Student: The target is the NADH:ubiquinone oxidoreductase 30kDa subunit domain-containing protein from a Candidatus Verstraetearchaeota archaeon.

Target sequence: MGEKTFEEVVIDFFKEKLGDKLKSYEVKPRIKSKGLVIVTVSSSTIKEAITSFLEKFSEQGAKLSTITGVDFGKNLGLVYHITVDGEGIVVNVKVNDLPRTSPEVETLSDVIPAAAFMEREVHDLFGIKFKDHPSLKKWVLVETWPEGVYPLRKDFKQEG

Starting minibinder: GESDNLVMNFPGMGPKEMRELSQFLLEMVKKYDMEKKEGVLKVYELVQEKGFDISFDAFENALDIALDYVKENQ

The predicted pose of the binder on its target:
């Protein structure tokens, strides 16, 4: 009964954490690692999925390695590549159904600072918006913001 | 067919090279048997022969994406 593979432990984690927001999962072999777990999740849950996984498996060396943007033609996608070095496996968390108009997910950069650079590259290349990205908020405010106007004031009004 | 619709980013290369490698991988996964280790290793050899500087880990990640594309567009 203690013979669950780590791949199975990962899948069970996502099942419990995400419920029906886990759209699919798959285990595949890898040549240079012990295996690959692929999970496909709803775009609305990506921040929760990634940050909770990294927190849960931090002692096993889980880290976000890179973020790949993908243009499939009809839609866009994202793949968050996680390595779990202590277990020798790769975990790919996929979002496959971003619309071509106004594609958006939550930023990870407030929890995982290294993600900010990865997200900026994907944004620049694919036009996928990372909502609440600290640099994007600052940039938008500076570019579009008149002097002396404070967007968080109670009496603030946006023209237009 | 619709080979110019799959694009992914790769660390350390510019957009032109990203498109070229994306397209090359798409062609290769249609040509070789990716269910076999020999097929995977052959494609990596061809990627290197084309002059792309990509780690095997990044290559395997990209290969999975190209395979998903083929399955969803058949």
């Amino acid at each position: 009964m203690g013979e669950k593979t780590f791949e199975e432990v990962v899948i069970d984690f996502f099942k419990e954490k995400l419920g029906d927001k886990l759209k699919s999962y798959e285990v595949k072999p890898r040549i240079k690692s012990k295996g690959l777990v692929i999970v496909t999740v709803s775009s609305s849950t990506i921040k929760e999925a990634i940050t909770s996984f990294l927190e849960k498996f931090s002692e096993q060396g889980a880290k976000l390695s890179t973020i790949t943007g993908v243009d499939f033609g009809k839609n866009l996608g994202l793949v968050y590549h996680i390595t779990v070095d202590g277990e020798g496996i790769v975990v790919n968390v996929k979002v496959n159904d971003l619309p071509r108009t106004s594609p958006e997910v939550e930023t990870l950069s407030d929890v995982i600072p290294a993600a900010a650079f990865m997200e900026r590259e994907v944004h620049d290349l694919f036009g996928i918006k990372f909502k609440d990205h600290p640099s994007l908020k600052k940039w938008v405010l500076v570019e579009t913001w008149p002097e002396g106007v404070y967007p968080l004031r109670k009496d603030f009004k946006q023209e237009g | 067919g619709e080979s110019d619709n799959l694009v992914m980013n790769f660390p350390g290369m510019g957009p032109k090279e990203m498109r070229e490698l994306s397209q090359f991988l798409l062609e290769m996964v249609k040509k070789y048997d990716m269910e076999k280790k020999e097929g995977v290793l052959k494609v990596y050899e061809l990627v290197q022969e084309k002059g792309f500087d990509i780690s095997f880990d990044a290559f395997e990640n990209a290969l999975d994406i190209a395979l998903d594309y083929v399955k969803e567009n058949q």

Tutor: All structures and binding outcomes here are predictions from a modeled interface, not measurements.

Student: The first variant changes binder Val7 to Ile and Asp64 to Glu. Val7, on the strand, pairs its backbone with target Asp71. Asp64, on helix 3, touches target Leu36 and forms salt bridges with Lys28 and Arg30. What happens?

Tutor: It comes out ahead in the prediction and becomes the working design. Ile7 keeps the pairing, while Glu64 lies against target Leu36 and Ile38 and bridges to Lys94 instead. The longer acid may fit better, though either substitution could be responsible.

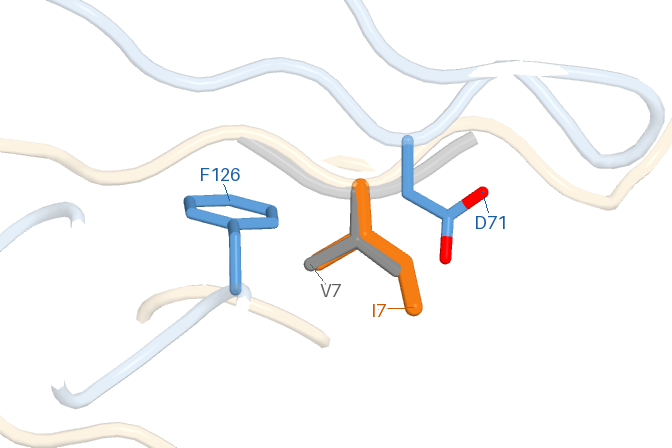
Val7 to Ile, with the old side chain gray, the new one orange, and target Asp71 and Phe126 blue. Only one of the repeated predictions is pictured each time, with dashes for its possible hydrogen bonds; the discussion ignores those that don't recur across predictions.

Student: What about Ile7 to Ala, at that backbone pairing, with Phe10 to Asp, in a loop grazing target Glu121?

Tutor: This is expected to be a weaker binder. Asp10 stays peripheral, but Ala7 pairs with target Gly69 instead of Asp71, suggesting that the strand slips out of register.

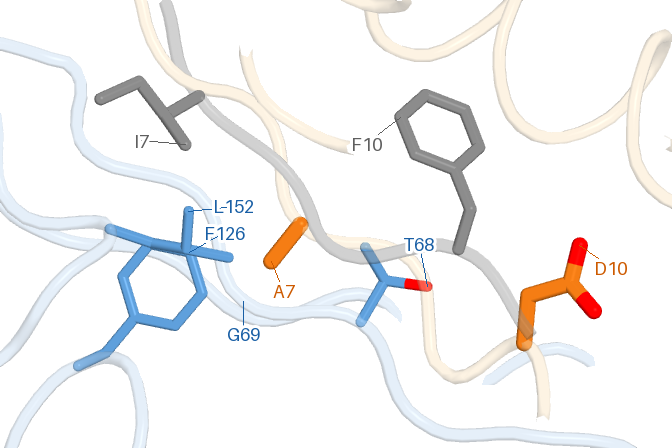
Ile7 to Ala and Phe10 to Asp near target Gly69 and Phe126, with the old binder overlaid on the new pose.

Student: And Lys37 to Arg with Glu64 to Ile? Lys37, on helix 2, touches target Ile31, and Glu64 bridges to target Lys94.

Tutor: The pair is predicted to destabilize the complex. Arg37 still meets Ile31, but Ile64 retains only target Leu36. Losing the acid's salt bridge is a likely cost.

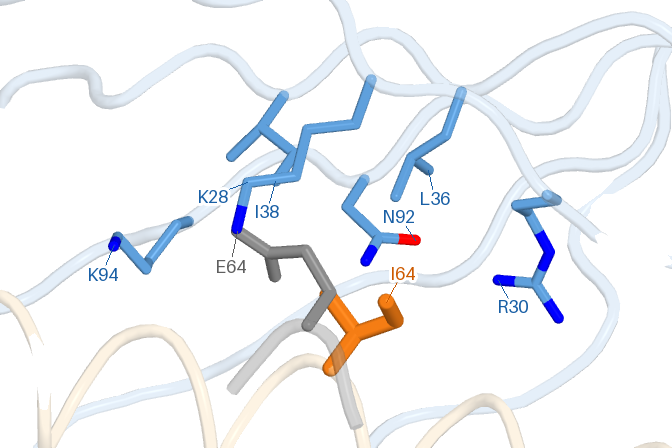
Glu64 to Ile near target Leu36, Ile38 and Lys94.

Student: How do Met8 to Asn and Asn61 to Asp fare? Met8 brushes target Thr68, while Asn61 hydrogen-bonds to target Arg30 and rests on His81.

Tutor: They come out behind in the prediction. Asp61 gains a salt bridge to Arg30 and Asn8 contacts Thr68, but the binder's strand loses hydrogen bonds to target Asp71 and Gly69, which may outweigh those gains.

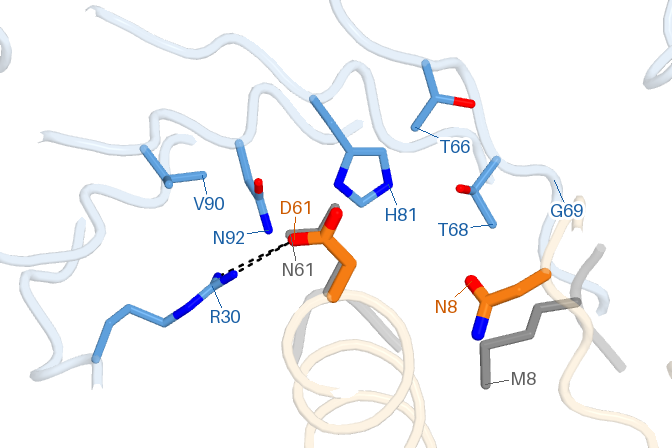
Met8 to Asn and Asn61 to Asp, with target Arg30, Thr68 and His81.

Student: Consider Asn5 to Arg and Ile65 to Phe. Loop residue Asn5 skims target Asp71, Phe72 and Gly73; Ile65 sits on target Thr68, Val70 and Val79.

Tutor: A far weaker binder is expected. Arg5 makes little contact, while Phe65 keeps the old partners and adds target His81. The ring may displace helix 3, since binder Glu60 loses contacts with target Ile31 and Lys32.

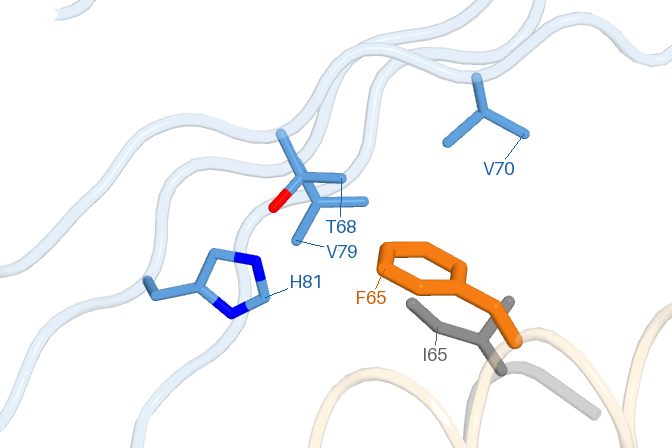
Ile65 to Phe among target Thr68, Val70, Val79 and His81.

Student: What of Glu60 to Pro with Asn61 to Ser? Both original residues engage target Arg30, and Glu60 also hydrogen-bonds to the target backbone at Ile31 and Lys32.

Tutor: The prediction puts this far behind. Ser61 bonds to target His81 and Asn92, but Pro60 loses the glutamate's whole network. Proline also lacks a backbone amide hydrogen and may distort helix 3.

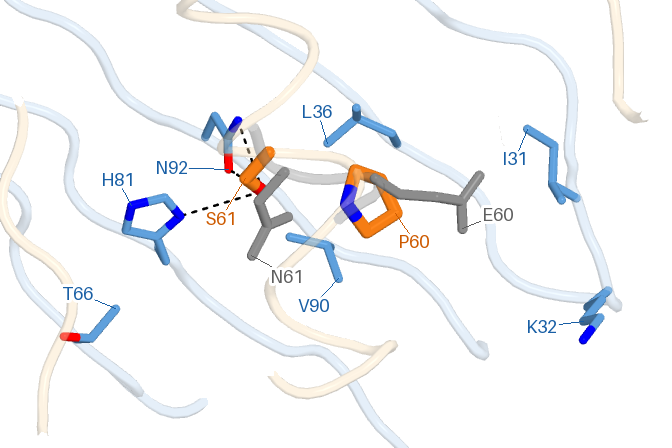
Glu60 to Pro and Asn61 to Ser, with target Ile31, Lys32, His81 and Asn92.

Student: And Glu2 to Ile with Lys71 to Tyr? Glu2 has no steady partner, and binder Lys71 sits near the similarly charged target Lys28.

Tutor: Predicted binding is about unchanged, so neither is kept. Ile2 grazes target Lys154 and Tyr71 finds no lasting contact. The repulsion it removes is probably minor.

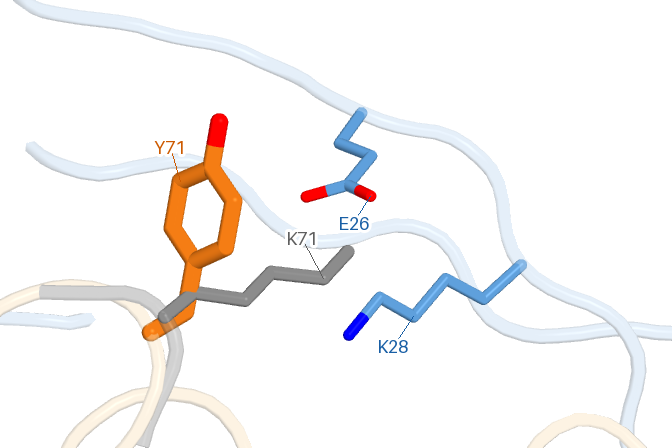
Lys71 to Tyr near target Glu26 and Lys28.

Student: Binder Lys37 and Leu41 both lean on target Ile31. What follows from Lys37 to Phe and Leu41 to Val?

Tutor: The variant comes out level in the prediction and is set aside. Phe37 spreads over target Pro29, Arg30 and Ile31, while the shorter Val41 nearly loses touch. Gain and loss may cancel.

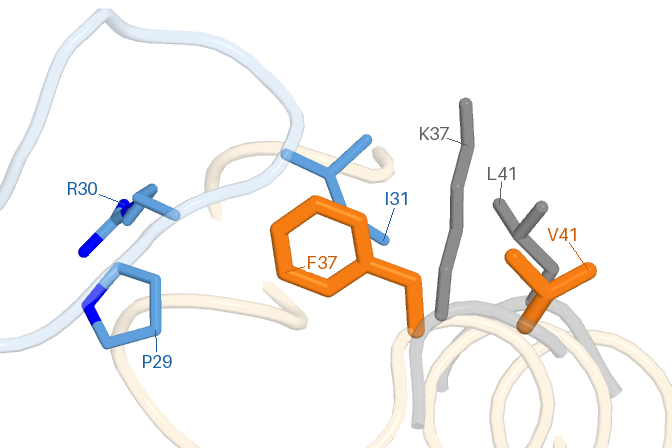
Lys37 to Phe and Leu41 to Val beside target Pro29, Arg30 and Ile31.

Student: How about Leu6 to Glu and Pro15 to Gln? Leu6 rests on target Phe72, and Pro15, in helix 1, just reaches target Leu125.

Tutor: They are predicted to destabilize the complex greatly. Gln15 contacts target Leu125 and Pro151, but Glu6 leaves Phe72, and binder Glu60 loses its salt bridge. A charge probably suits that aromatic surface poorly, though replacing proline could also matter.

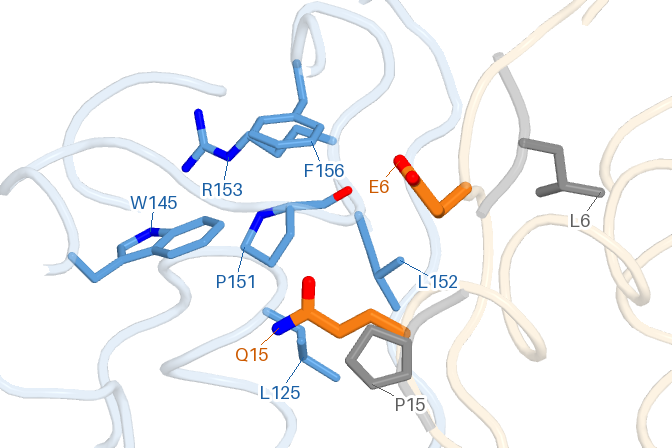
Leu6 to Glu and Pro15 to Gln near target Leu125 and Pro151, with the old binder overlaid on the new pose.

Student: Take Phe10 to Tyr and Lys71 to Asp. The old residues lie near target Glu121 and Lys28, respectively.

Tutor: Binding is expected to stay much the same, and the working design stands. Tyr10 has no steady partner and the new aspartate only brushes Lys28, so both positions seem peripheral.

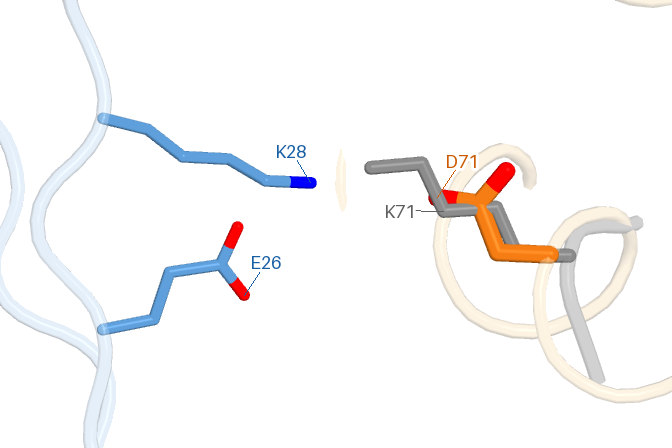
Lys71 to Asp near target Glu26 and Lys28.

Student: What about Glu2 to Lys with Asn9 to Phe? Glu2 is unengaged, while Asn9 hydrogen-bonds to the backbone of target Gly69 and lies against Leu125 and Phe126.

Tutor: This comes out far behind in the prediction. Lys2 remains free, and Phe9 loses those bonds and that packing. The rigid ring probably cannot fit while the strand stays paired.

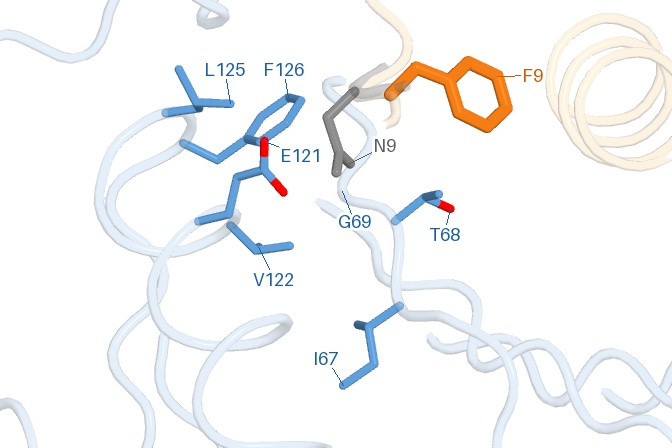
Asn9 to Phe near target Gly69, Leu125 and Phe126.

Student: And Met8 to Tyr with Phe56 to Gln? Met8 lightly touches target Thr68; Phe56, on helix 3, covers target Ile31 and Lys32.

Tutor: A weaker binder is predicted. Tyr8 settles against target Thr68 and Val70, but Gln56 gives up Ile31, and binder Glu64 loses its salt bridge. Reduced hydrophobic cover on Ile31 may contribute.

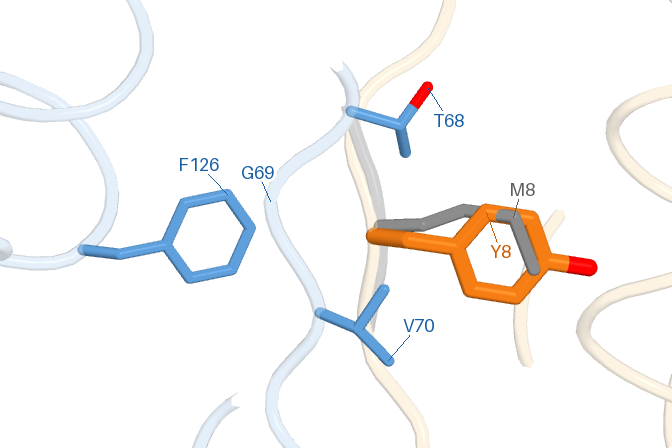
Met8 to Tyr beside target Thr68 and Val70.

Student: Suppose the substitutions are Glu60 to Tyr and Ile65 to Trp. Glu60 holds the target loop around Arg30, and Ile65 sits on target Thr68, Val70 and Val79.

Tutor: That is expected to be a much weaker binder. Tyr60 bonds to the backbone of target Pro29 but forfeits the salt bridge, and Trp65 trades target Thr68 for Phe72. Both lost charge and added bulk are plausible causes.

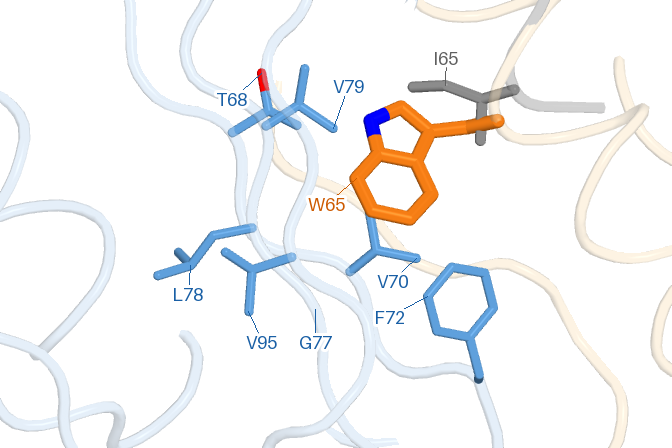
Ile65 to Trp among target Thr68, Val70, Phe72 and Val79.

Student: What do Asn5 to Tyr and Val40 to Gln do? Asn5 skims the target from Asp71 to Gly73, and Val40, on helix 2, touches target Ile31.

Tutor: They are predicted to stabilize the complex, and both enter the working design. Tyr5 lies across target Asp71, Phe72, Gly73 and Lys154, hydrogen-bonding to the Lys154 backbone. Gln40 still touches Ile31, and binder Asp57 gains a salt bridge to target Lys32. The ring spanning two target segments seems the likeliest cause, though its effect is not isolated.

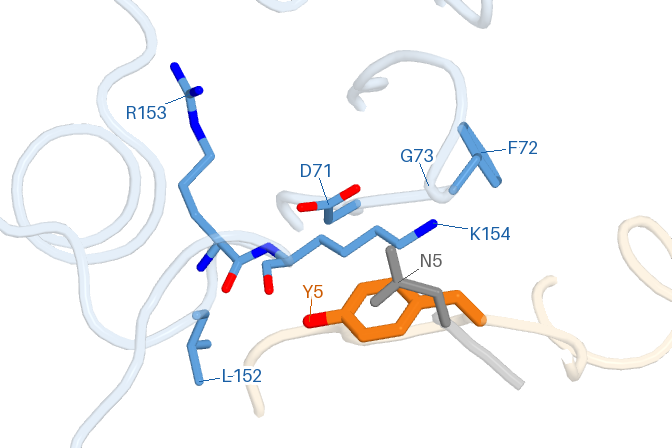
Asn5 to Tyr beside target Asp71, Phe72, Gly73 and Lys154.

Student: How about Tyr5 to Asn and Glu64 to Asp? Tyr5 spans those segments, and Glu64 now contacts target Leu36, Ile38, Asn92 and Lys94.

Tutor: The variant falls behind in the prediction. Asn5 makes only glancing contact, and Asp64 bridges to target Arg30, losing Ile38, Asn92 and Lys94. Both side chains may be too short.

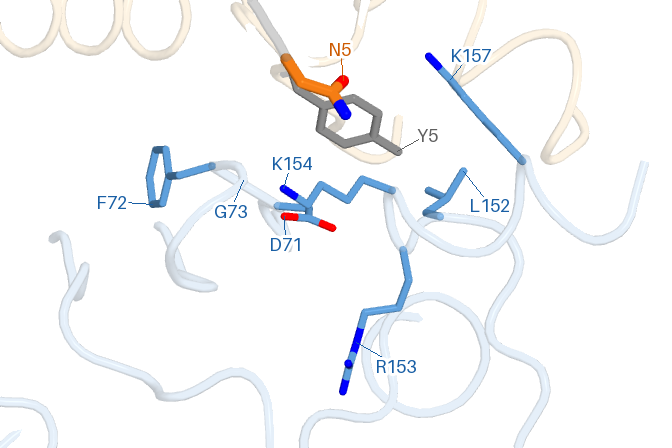
Tyr5 to Asn near target Asp71, Phe72 and Lys154.

Student: And Asn9 to Met with Arg19 to Lys? Asn9 pairs with target Gly69, while Arg19, on helix 1, bonds to the target backbone at Pro151 and Arg153.

Tutor: The prediction is roughly a tie, so neither carries forward. Met9 keeps the backbone pairing and nestles among target Glu121, Val122, Leu125 and Phe126. Lys19 retains the Pro151 bond. Flexible methionine apparently fits where phenylalanine does not, and its packing may offset the lost hydrogen bonds.

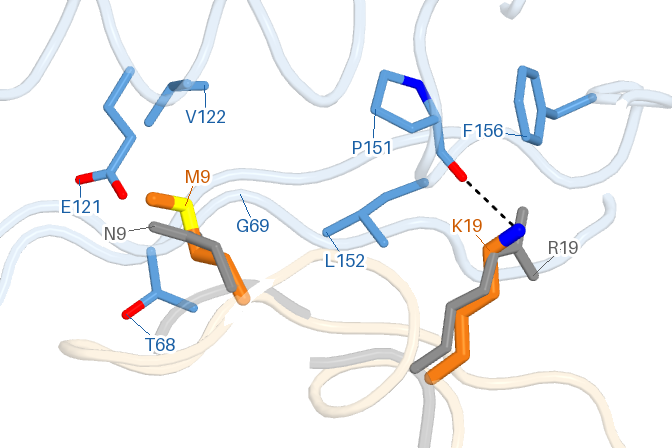
Asn9 to Met and Arg19 to Lys, with target Gly69, Val122 and Pro151.

Student: Consider Ile7 to Leu and Glu64 to Trp. Ile7 contacts target Asp71 and Leu152, and Glu64 bonds to target Asn92 and Lys94.

Tutor: These are predicted to destabilize the complex. Leu7 preserves both contacts, whereas Trp64 rests on target Lys28 and Leu36 without the polar bonds. That again suggests a preference for glutamate.

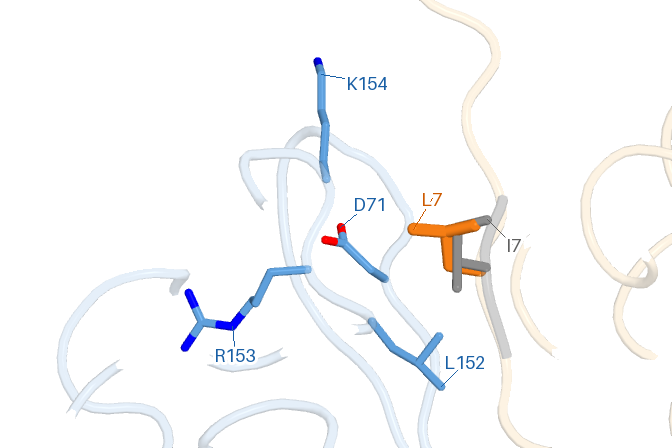
Ile7 to Leu beside target Asp71 and Leu152.

Student: What about Tyr5 to Arg and Lys71 to Met? Tyr5 spans target Phe72 and Lys154, and binder Lys71 now bridges to target Glu26.

Tutor: This is expected to be a weaker binder. Arg5 keeps only Lys154, and Met71 has no steady partner. Earlier variants at position 71 change little, so the missing ring is the likelier cause.

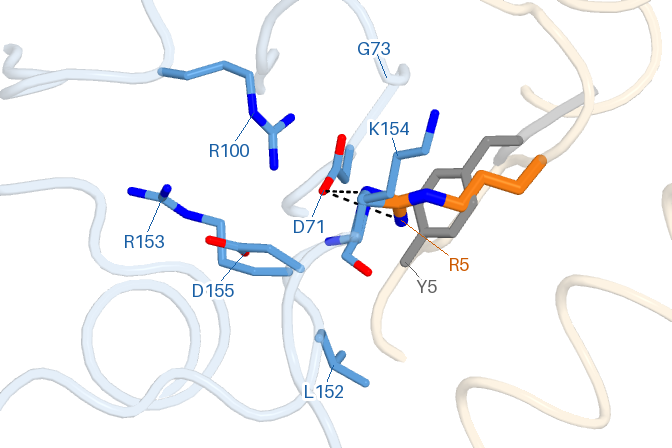
Tyr5 to Arg near target Asp71, Gly73 and Lys154.

Student: And Tyr5 to Gln, at that same site, with Ile65 to Val, over target Thr68, Val70 and Val79?

Tutor: It comes out far behind in the prediction. Val65 keeps its partners, but Gln5 only grazes target Asp71. Binder Leu6 leaves target Phe72, and binder Asn9 loses its backbone pairing. The smaller side chains may let the binder shift.

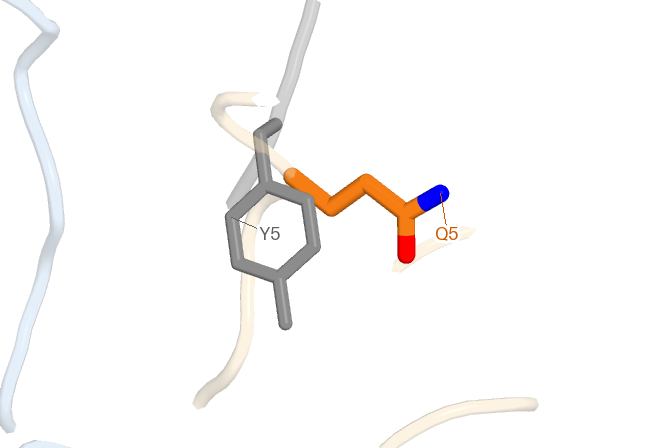
Tyr5 to Gln, with the old binder overlaid on the new pose and no target residue close enough to draw.

Student: Which design is best overall?

Tutor: The one carrying Asn5 to Tyr, Val7 to Ile, Val40 to Gln and Asp64 to Glu. It is expected to be a far stronger binder than the start, and its interface is confidently modeled.

Final sequence: GESDYLIMNFPGMGPKEMRELSQFLLEMVKKYDMEKKEGQLKVYELVQEKGFDISFDAFENALEIALDYVKENQ

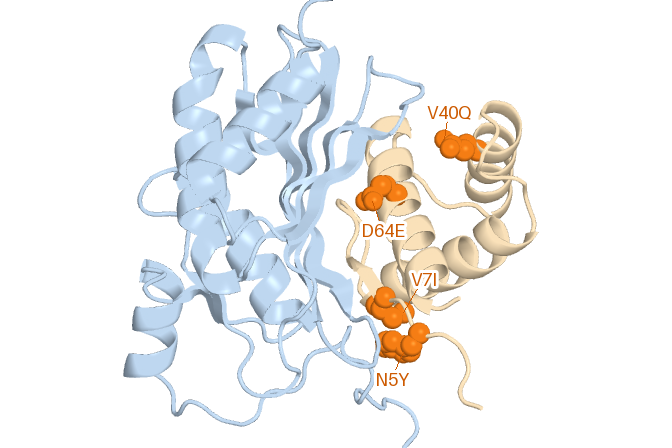
The final complex, with the target pale blue, the binder pale orange and the substituted side chains as orange spheres.

Student: So what does this target want from a binder?

Tutor: The substitutions come in pairs, so individual preferences are inferred. The predictions favor a strand whose positions 7 and 9 pair with target Asp71 and Gly69, with a branched hydrophobic residue at 7 and asparagine or methionine at 9. Just before it, they favor Tyr5 reaching target Phe72 and Lys154, and Leu6 against Phe72.

On helix 3, they favor Phe56 over target Ile31, Glu60 and Asn61 engaging target Arg30, Glu64 reaching target Lys94, and the medium-sized Ile65 on target Val70 and Val79. Binder positions 2 and 71 look tolerant.

The predictions argue against alanine at 7, a charge at 6, a rigid ring at 9 or 65, and replacing Tyr5, Glu60 or Glu64. New contacts seem worth little when the strand pairing or those salt bridges are lost in exchange.